# Nanobody mutations at a helix-and-loop site on arsenate reductase

The target, arsenate reductase from Pseudomonadota: MSRKVTIYHNPRCSKSRETLALLKDKGVEPEVVLYLDTPPDADTLKQLLKQLGFSSARQLMRHKEDLYRELILADPALTEDQLIAAMIDNPRLIERPIVVNEKGARIGRPPEAVLEILP

The starting nanobody (VHH): EVQLLESGGGLVQPGGSLRLSCAASGFTFSSYAMSWVRQAPGKGPEWVSGIGVSGSTTNYADSVKGRFTISRDNSKNTLYLQMNSLRAEDTAVYYCARYVLTSSGRLRVYRGQGTLVTVSS

The predicted pose of the binder on its target:
Amino acid sequence: MSRKVTIYHNPRCSKSRETLALLKDKGVEPEVVLYLDTPPDADTLKQLLKQLGFSSARQLMRHKEDLYRELILADPALTEDQLIAAMIDNPRLIERPIVVNEKGARIGRPPEAVLEILP
Amino acid sequence: EVQLLESGGGLVQPGGSLRLSCAASGFTFSSYAMSWVRQAPGKGPEWVSGIGVSGSTTNYADSVKGRFTISRDNSKNTLYLQMNSLRAEDTAVYYCARYVLTSSGRLRVYRGQGTLVTVSS
């Protein structure tokens, strides 16, 4: 079996589509996770943060999303568990696309950034 | 029943001072970090200041650093915001807030009805 590549994908997002196309151009057929329909659980998000090299869940959030302001997610009193819970309940907060393999994870912004973890 | 009741707002001139209070009931106040949040007319909520459970850790938004002081009295279940050197841009409804994870793992923000601060010449 080939080593698995996963993309957390939003088909309505241009960077997500461009990143998926880039993976396919490089001969990769990733497992596509439509995270807006099937949100990651807490353990998955914690693993993604580790694989991305992020020290805080805020680094994985879309800060311009209206809900980020409405839930006051900038408040430093929020714990990492609370920030992760916010992303699970409101998956639109999650930055996309995320490409993951055994080497780690990258956000495809720009799409070419994901090439860093491809074989 | 969780209740947060803000008070102390009013009309003040630029450069003036106000002290806001938040009376908390229906939960173990000393177990929660607390925050002040404000909302200016036509704008979304903006975090202002936060304080840890013991009161020893405090944080401030850049826009209020050096002018506002958050404090709490756990024996009185009360949160405070001392606001000095007030500016027109501080005009907003001020809310105290706390965050909770529900049993289903969802983040909820509890806040009161707010107290209006108007800074105007």
């Amino acid at each position: 079996m080939s080593r698995k590549v996963t993309i957390y994908h939003n088909p309505r997002c241009s960077k997500s589509r461009e990143t998926l196309a880039l993976l396919k151009d490089k001969g990769v057929e990733p497992e596509v996770v439509l995270y807006l329909d099937t949100p990651p659980d807490a353990d998955t998000l914690k693993q993604l943060l580790k694989q991305l090299g992020f020290s805080s869940a805020r680094q994985l959030m879309r800060h311009k999303e209206d809900l980020y302001r409405e839930l006051i997610l900038a408040d430093p009193a929020l714990t990492e568990d609370q920030l992760i819970a916010a992303m699970i309940d409101n998956p639109r907060l999650i930055e996309r696309p995320i490409v993951v393999n055994e080497k780690g994870a990258r956000i495809g912004r720009p799409p070419e950034a994901v090439l860093e973890i491809l074989p | 029943e969780v209740q947060l009741l803000e008070s102390g707002g009013g009309l003040v001139q630029p450069g003036g001072s106000l002290r806001l209070s938040c009376a908390a009931s229906g939960f173990t106040f000393s177990s929660y970090a607390m925050s002040w949040v404000r909302q200016a007319p036509g704008k979304g909520p903006e975090w202002v200041s936060g304080i840890g459970v013991s009161g020893s850790t405090t944080n401030y938004a850049d826009s209020v650093k050096g002018r506002f002081t958050i404090s709490r009295d756990n024996s009185k279940n009360t949160l405070y915001l001392q606001m000095n050197s007030l500016r027109a841009e501080d005009t907003a409804v001020y809310y105290c807030a706390r965050y909770v994870l529900t049993s289903s793992g969802r983040l909820r923000v509890y806040r009161g009805q707010g107290t209006l601060v108007t800074v105007s010449s």

The site comprised a target loop and its flanking helices. Binder S35, W47 and Y99 hydrogen-bonded to target D75 in the loop, while framework residues V37, P45 and W47 covered target I72. In the binder's CDR3, L101 and L107 met target Q82, and R106 formed a salt bridge with target D89.

Residues are numbered sequentially along each chain, not by an antibody scheme. However plausible, all structures and binding effects here were computed rather than measured. Each mutant was built on and compared with the reference, the best design up to that point.

## Mutant 1: Y99H, V100Y

Predicted affinity fell with Y99H and V100Y. Binder Y99 had bonded to target D75 and rested against target L78, whereas V100 only grazed target Q82. The mutant could not be placed reliably. A shorter histidine may have missed the aspartate, but the added bulk at 100 could also have mattered.

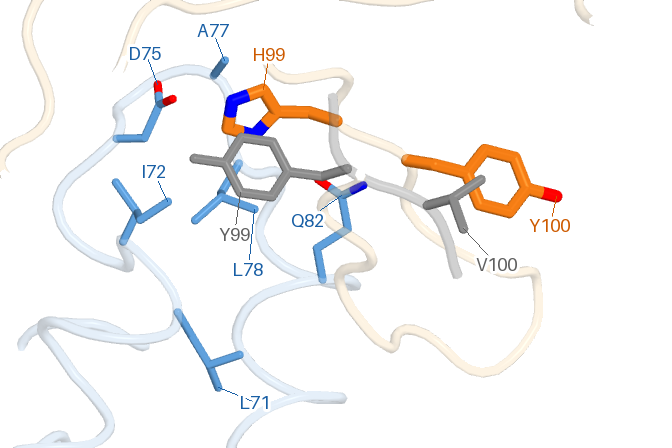
Y99H and V100Y overlaid on the reference pose, with old side chains gray, new ones orange and target residues, including D75, L78 and Q82, blue. The close-ups each come from a single predicted structure, whose polar contacts are dashed; the text counts only contacts that most of the models share.

## Mutant 2: S35H, Y99L

The S35H and Y99L pair was predicted to be severely damaging. Both mutations removed hydroxyls that had bonded to target D75. No dependable binding geometry emerged, so the loss of these donors was a likely but unconfirmed explanation.

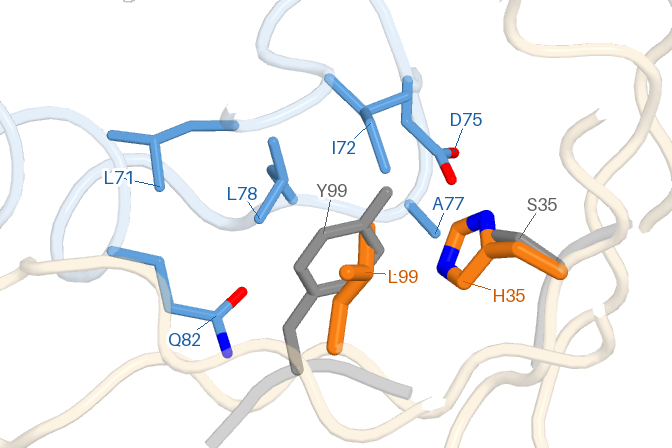
Y99L and S35H overlaid on the reference pose, near target I72, D75 and L78.

## Mutant 3: R106Q, L107G

With R106Q and L107G, predicted affinity fell sharply. Glutamine lacks the charge that had paired with target D89, and glycine has no side chain to lay against target L78 and Q82. Either loss could have contributed, and the mutant's position remained uncertain.

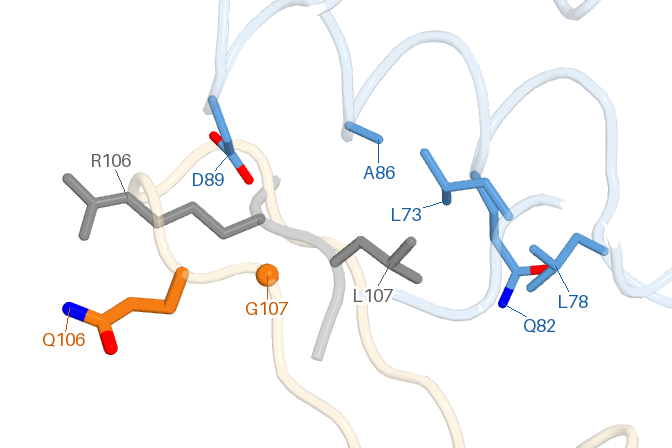
L107G and R106Q with target L78, Q82 and D89.

## Mutant 4: S35N, N59Y

Combining S35N with N59Y brought a large fall in predicted affinity. Binder S35 had bonded to target D75, and binder N59 had leaned on target P76. The larger replacements may have crowded this loop, although there was no trustworthy complex in which to check.

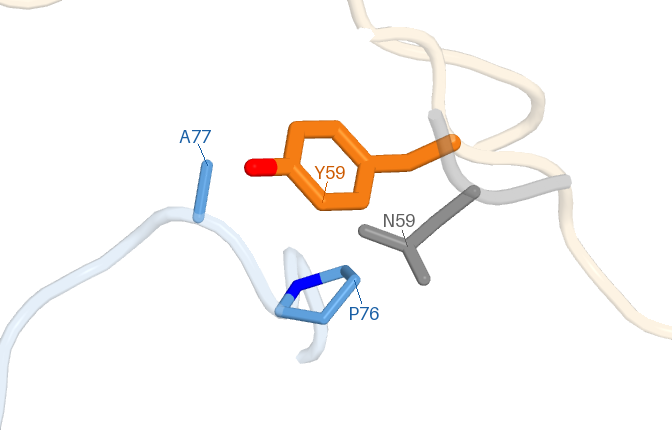
N59Y beside target P76 and A77.

## Mutant 5: G105M, L107P, V109F

Together, G105M, L107P and V109F were predicted to be damaging. In the reference, G105 had brushed target A85, L107 had covered target L78 and Q82, and V109 had met target L71. The new contacts were unresolved. Proline might have distorted CDR3, but its effect was not isolated.

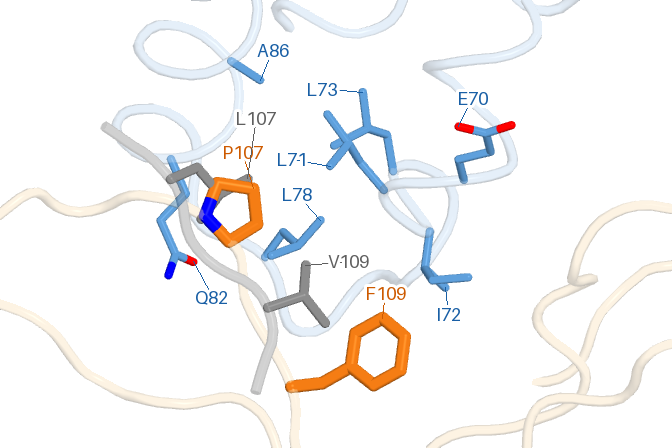
L107P and V109F near target L71, I72, L78 and Q82.

## Mutant 6: G105F

Predicted affinity rose greatly with G105F. Where glycine had scarcely reached target A85, phenylalanine settled against target A42, D81, I84, A85 and I88. The ring probably buried a largely nonpolar helical patch, outweighing the lost contact between binder N59 and target P76. This mutant became the reference.

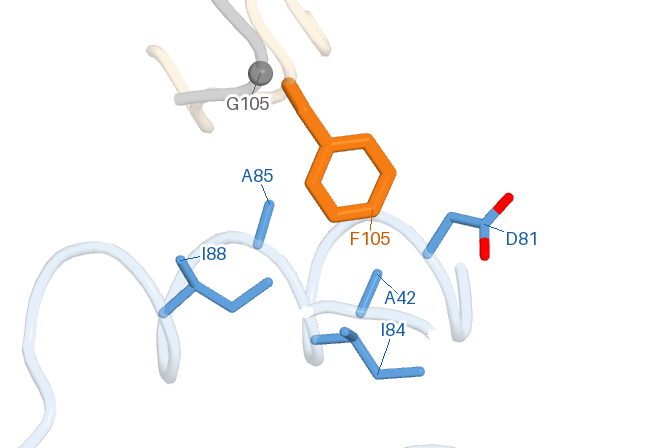
G105F with target A42, D81, I84, A85 and I88.

## Mutant 7: A33K, F105Y, V109M

The combination of A33K, F105Y and V109M was predicted to be advantageous. Binder K33 made fuller contact with target A77 than alanine had. Y105 kept the ring's contacts and added a hydrogen bond to target D81, while M109 engaged target I72, which valine had only skimmed. The gain could not be apportioned from this mutant alone, and all three mutations were carried forward.

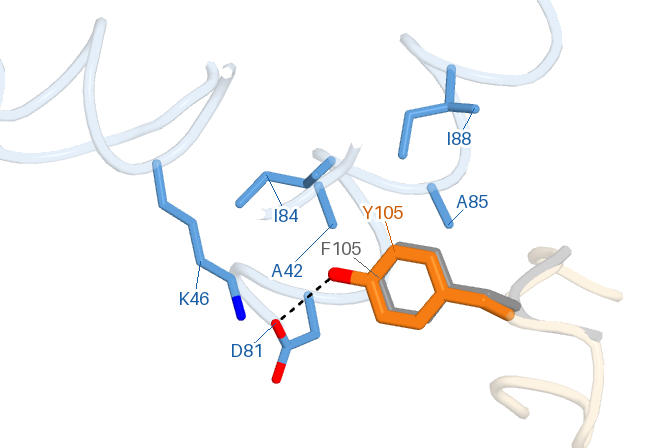
F105Y among target A42, K46, D81, I84, A85 and I88.

## Mutant 8: K33A

The reversion K33A made predicted affinity fall steeply. Contact with target A77 dwindled, and this single change isolated lysine's importance in the reference. Its length probably helped it reach the loop, and its charge may have suited the acidic site, though no salt bridge appeared. K33 was kept.

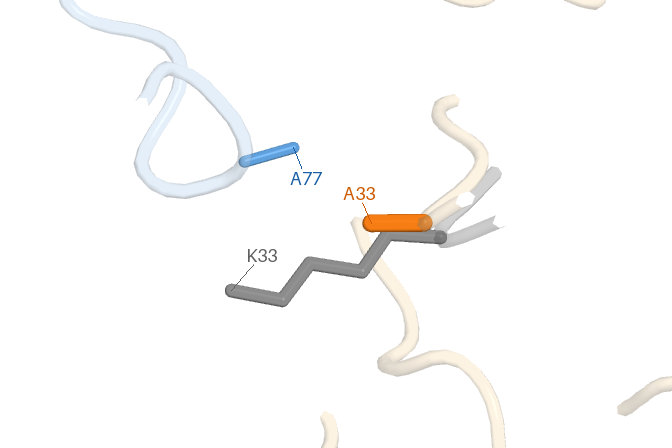
K33A next to target A77.

## Mutant 9: N59I, Y105M, L107W

Introducing N59I, Y105M and L107W was predicted to be highly damaging. Binder N59 had been marginal at target P76, but Y105 had covered the helical patch and L107 had fitted against target L78 and Q82. With no reliable placement, losing the ring at 105 and overfilling position 107 both remained possible causes.

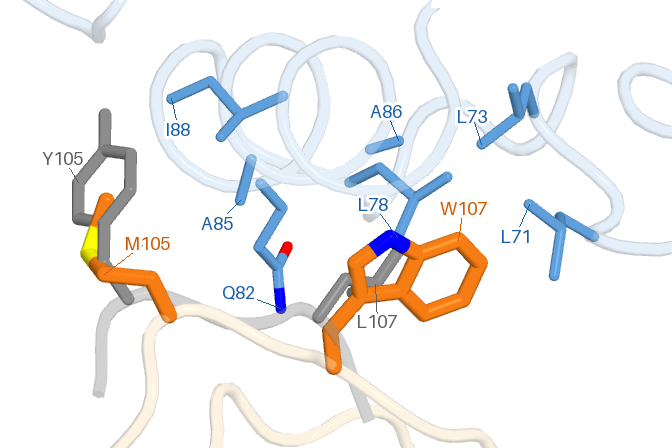
L107W and Y105M near target L78, Q82, A85 and I88.

## Mutant 10: V100S, Y105F, L107H

Predicted affinity fell a long way with V100S, Y105F and L107H. These mutations altered a faint contact with target Q82, removed the hydroxyl bonded to target D81, and replaced the leucine beside target L78 with a polar ring. The modelled complex was too uncertain to distinguish their effects.

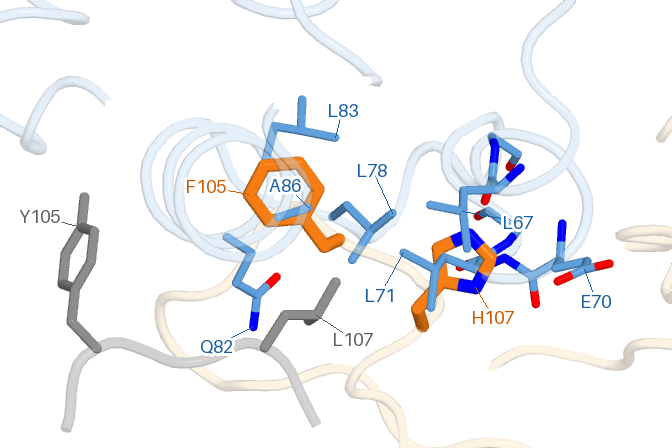
Y105F and L107H overlaid on the reference pose, with target L71, L78, Q82 and A86.

## Mutant 11: V100S, Y105F

With only V100S and Y105F, predicted affinity rose. Binder S100 stayed at the fringe of target Q82, and F105 retained the helical patch without the bond to target D81. The contacts did not explain the gain, but that bond appeared dispensable. Both mutations entered the reference.

Mutant 10 differed only by L107H, which tied its large loss to histidine, perhaps a poor partner for the nonpolar target L78.

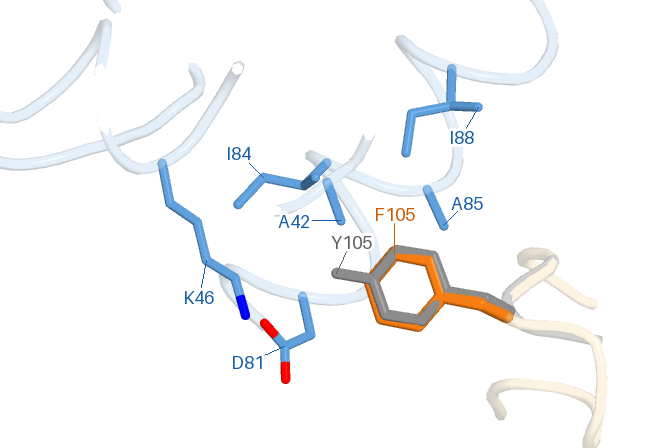
Y105F with target A42, D81, I84, A85 and I88.

## Mutant 12: Y99W, F105R, M109V

The set Y99W, F105R and M109V was predicted to be very damaging. W99 still bonded to target D75, but R105 kept just a glancing contact with target A85, and V109 lost target I72. Binder L101 also parted from target D81. Reduced nonpolar burial seemed the likeliest cause, since charged arginine is a poor substitute for a phenyl ring.

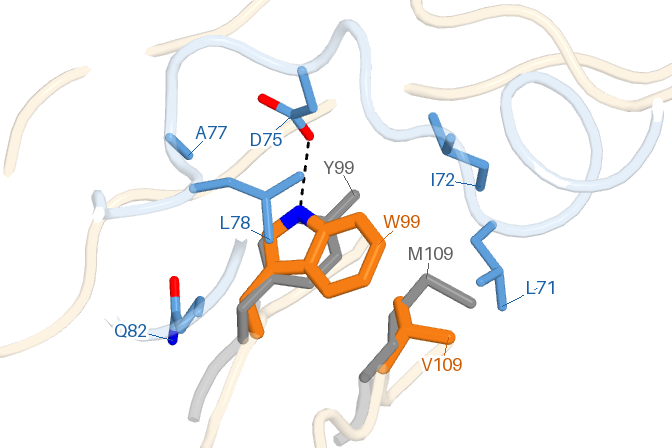
Y99W and M109V near target I72, D75 and L78.

## Mutant 13: N59F, L101T

A steep fall in predicted affinity followed N59F and L101T. F59 maintained the contact with target P76 that N59 had regained in this reference. The shorter T101 gave up leucine's hold on target D81 and Q82, and binder F105 lost target D81 and I84. L101 may therefore have helped seat the ring, though N59F could not be excluded.

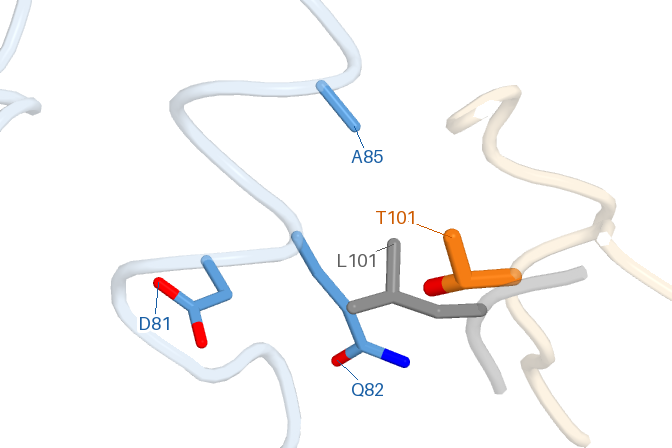
L101T beside target D81, Q82 and A85.

## Mutant 14: L107V

On its own, L107V was predicted to be damaging. Valine still met target Q82 but no longer reached target L78. Alongside the histidine result, this suggested that binder position 107 needed both nonpolar character and sufficient length.

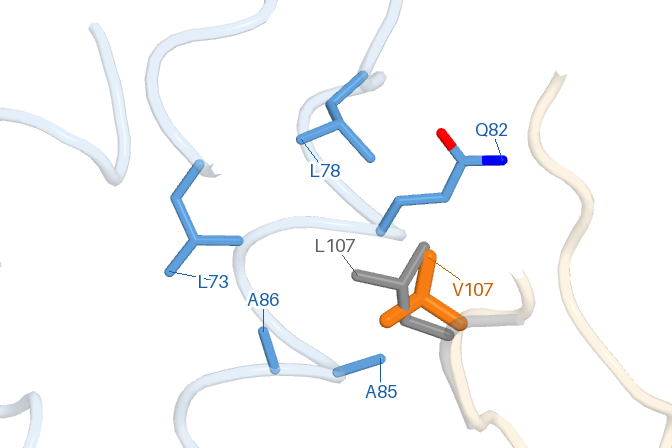
L107V with target L73, L78, Q82 and A86.

## Mutant 15: S100D

S100D left predicted affinity about unchanged. Aspartate, like serine, hardly engaged target Q82, and the loss of contact between binder L101 and target D81 carried no evident cost. Position 100 was probably peripheral enough to accept a charge. The reference retained serine.

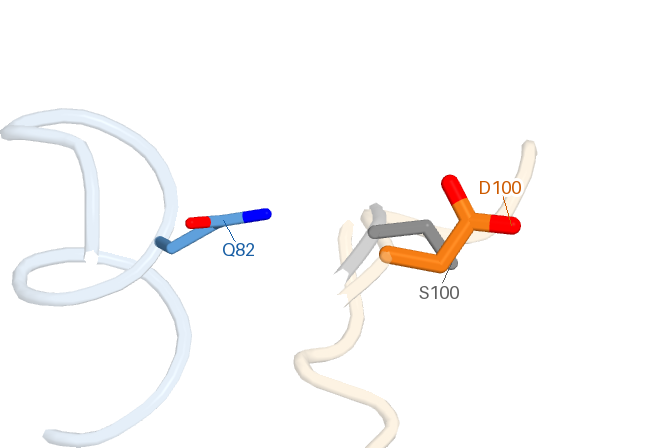
S100D next to target Q82.

## Mutant 16: R106H

R106H was predicted to be tolerated, with no clear gain or loss. Histidine stayed against target D89 and replaced the salt bridge with a hydrogen bond, suggesting that a polar partner sufficed there. Arginine remained in the reference.

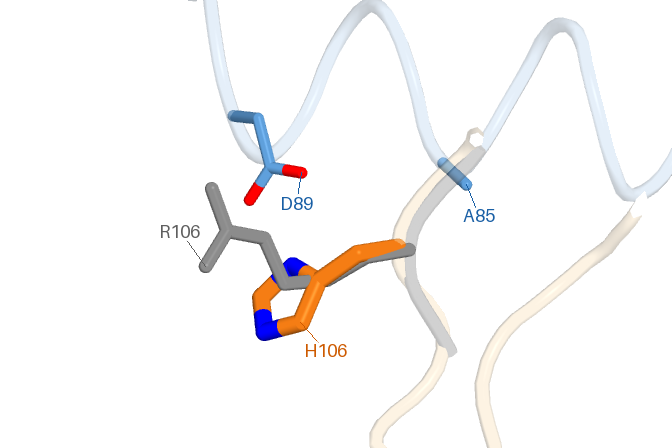
R106H with target A85 and D89.

## Mutant 17: K33E, F105L, R106H

Predicted affinity fell heavily with K33E, F105L and R106H. E33 largely withdrew from target A77, and L105 from the helical patch, while H106 again bonded to target D89. Binder N59 and Y99 lost target P76 and A77, respectively. Since R106H alone was tolerated, the charge reversal near an acidic surface, the missing ring, or both were probably responsible.

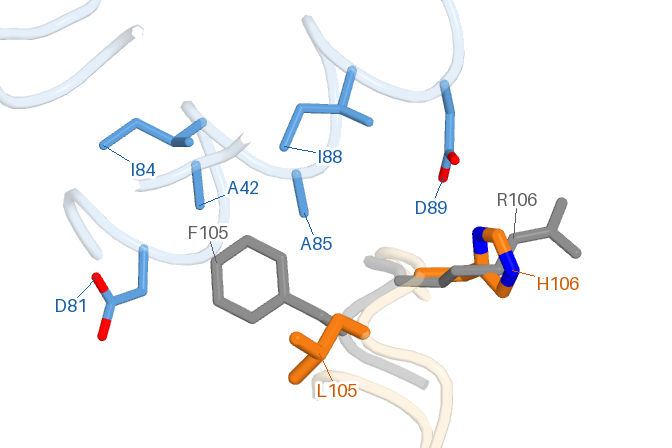
F105L and R106H near target A42, I84, A85, I88 and D89.

## Mutant 18: Y99L, L107M

Pairing Y99L with L107M was predicted to be strongly damaging. Leucine could not supply tyrosine's hydrogen bond to target D75, and flexible methionine may have fitted target L78 less snugly. Neither idea could be checked, because the binder's orientation was uncertain.

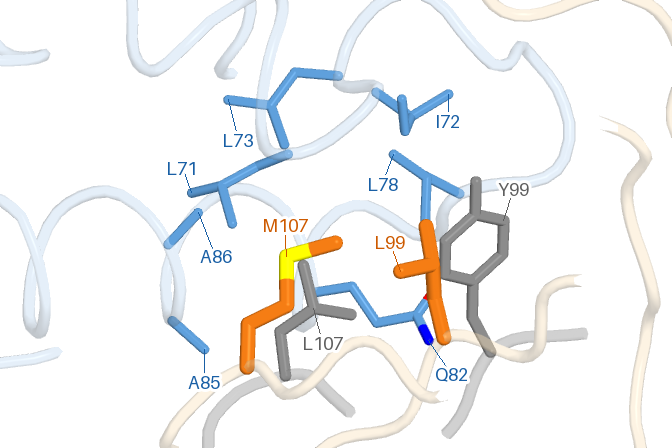
L107M and Y99L with target I72, L73, L78 and Q82.

## Mutant 19: Y99D, L101I, F105L

With Y99D, L101I and F105L, predicted affinity fell far below the reference, and no convincing complex emerged. Aspartate may have repelled target D75, formerly tyrosine's partner. The other mutations reshaped the side chain that had met target D81 and Q82 and removed the ring from the helical patch.

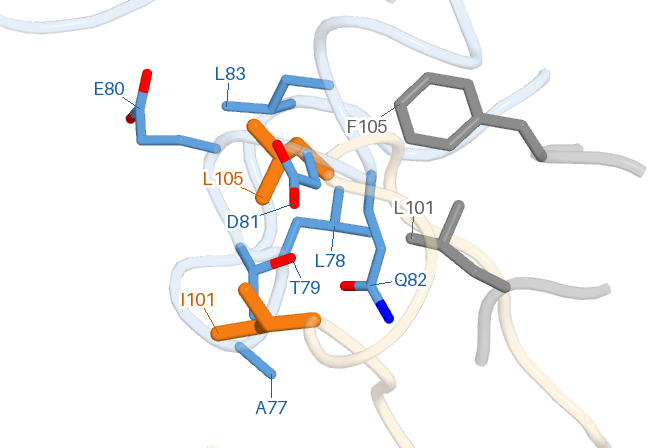
F105L and L101I overlaid on the reference pose, near target L78, D81 and Q82.

## The final design and the target's preferences

Mutant 11 was the best overall. It carried A33K, V100S, G105F and V109M, and its confidently modelled interface came with far higher predicted affinity than the start.

Its sequence: EVQLLESGGGLVQPGGSLRLSCAASGFTFSSYKMSWVRQAPGKGPEWVSGIGVSGSTTNYADSVKGRFTISRDNSKNTLYLQMNSLRAEDTAVYYCARYSLTSSFRLRMYRGQGTLVTVSS

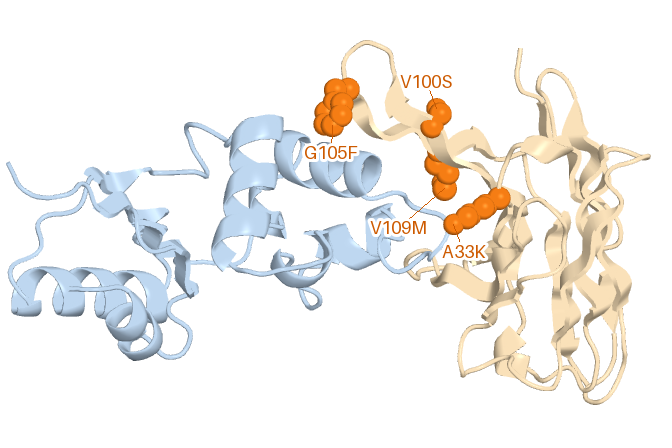
The final complex, with the target pale blue, the binder pale orange and the side chains that differ from the start as orange spheres.

On the target's helical face, the predictions favored an aromatic ring at binder position 105, covering target A42, I84, A85 and I88. Leucines accompanied it at 101, against target D81 and Q82, and at 107, reaching target L78. Binder 106 could meet target D89 with arginine or histidine, and peripheral position 100 accepted serine or aspartate.

Along the target loop, they favored lysine at binder 33 beside target A77, and retention of S35, W47 and Y99 as donors to target D75. Nonpolar binder V37, P45 and M109 covered target I72, although their separate contributions were untested.

The clearest things to avoid were alanine at binder 33, glycine at 105, and valine or histidine at 107. Combined mutations also argued, less directly, against replacing S35, Y99 or L101, placing an acid at 33, or using a nonaromatic side chain at 105. Overall, the predictions favored hydrogen-bond donors around the loop's aspartate and nonpolar side chains long enough to cover the surfaces beside it.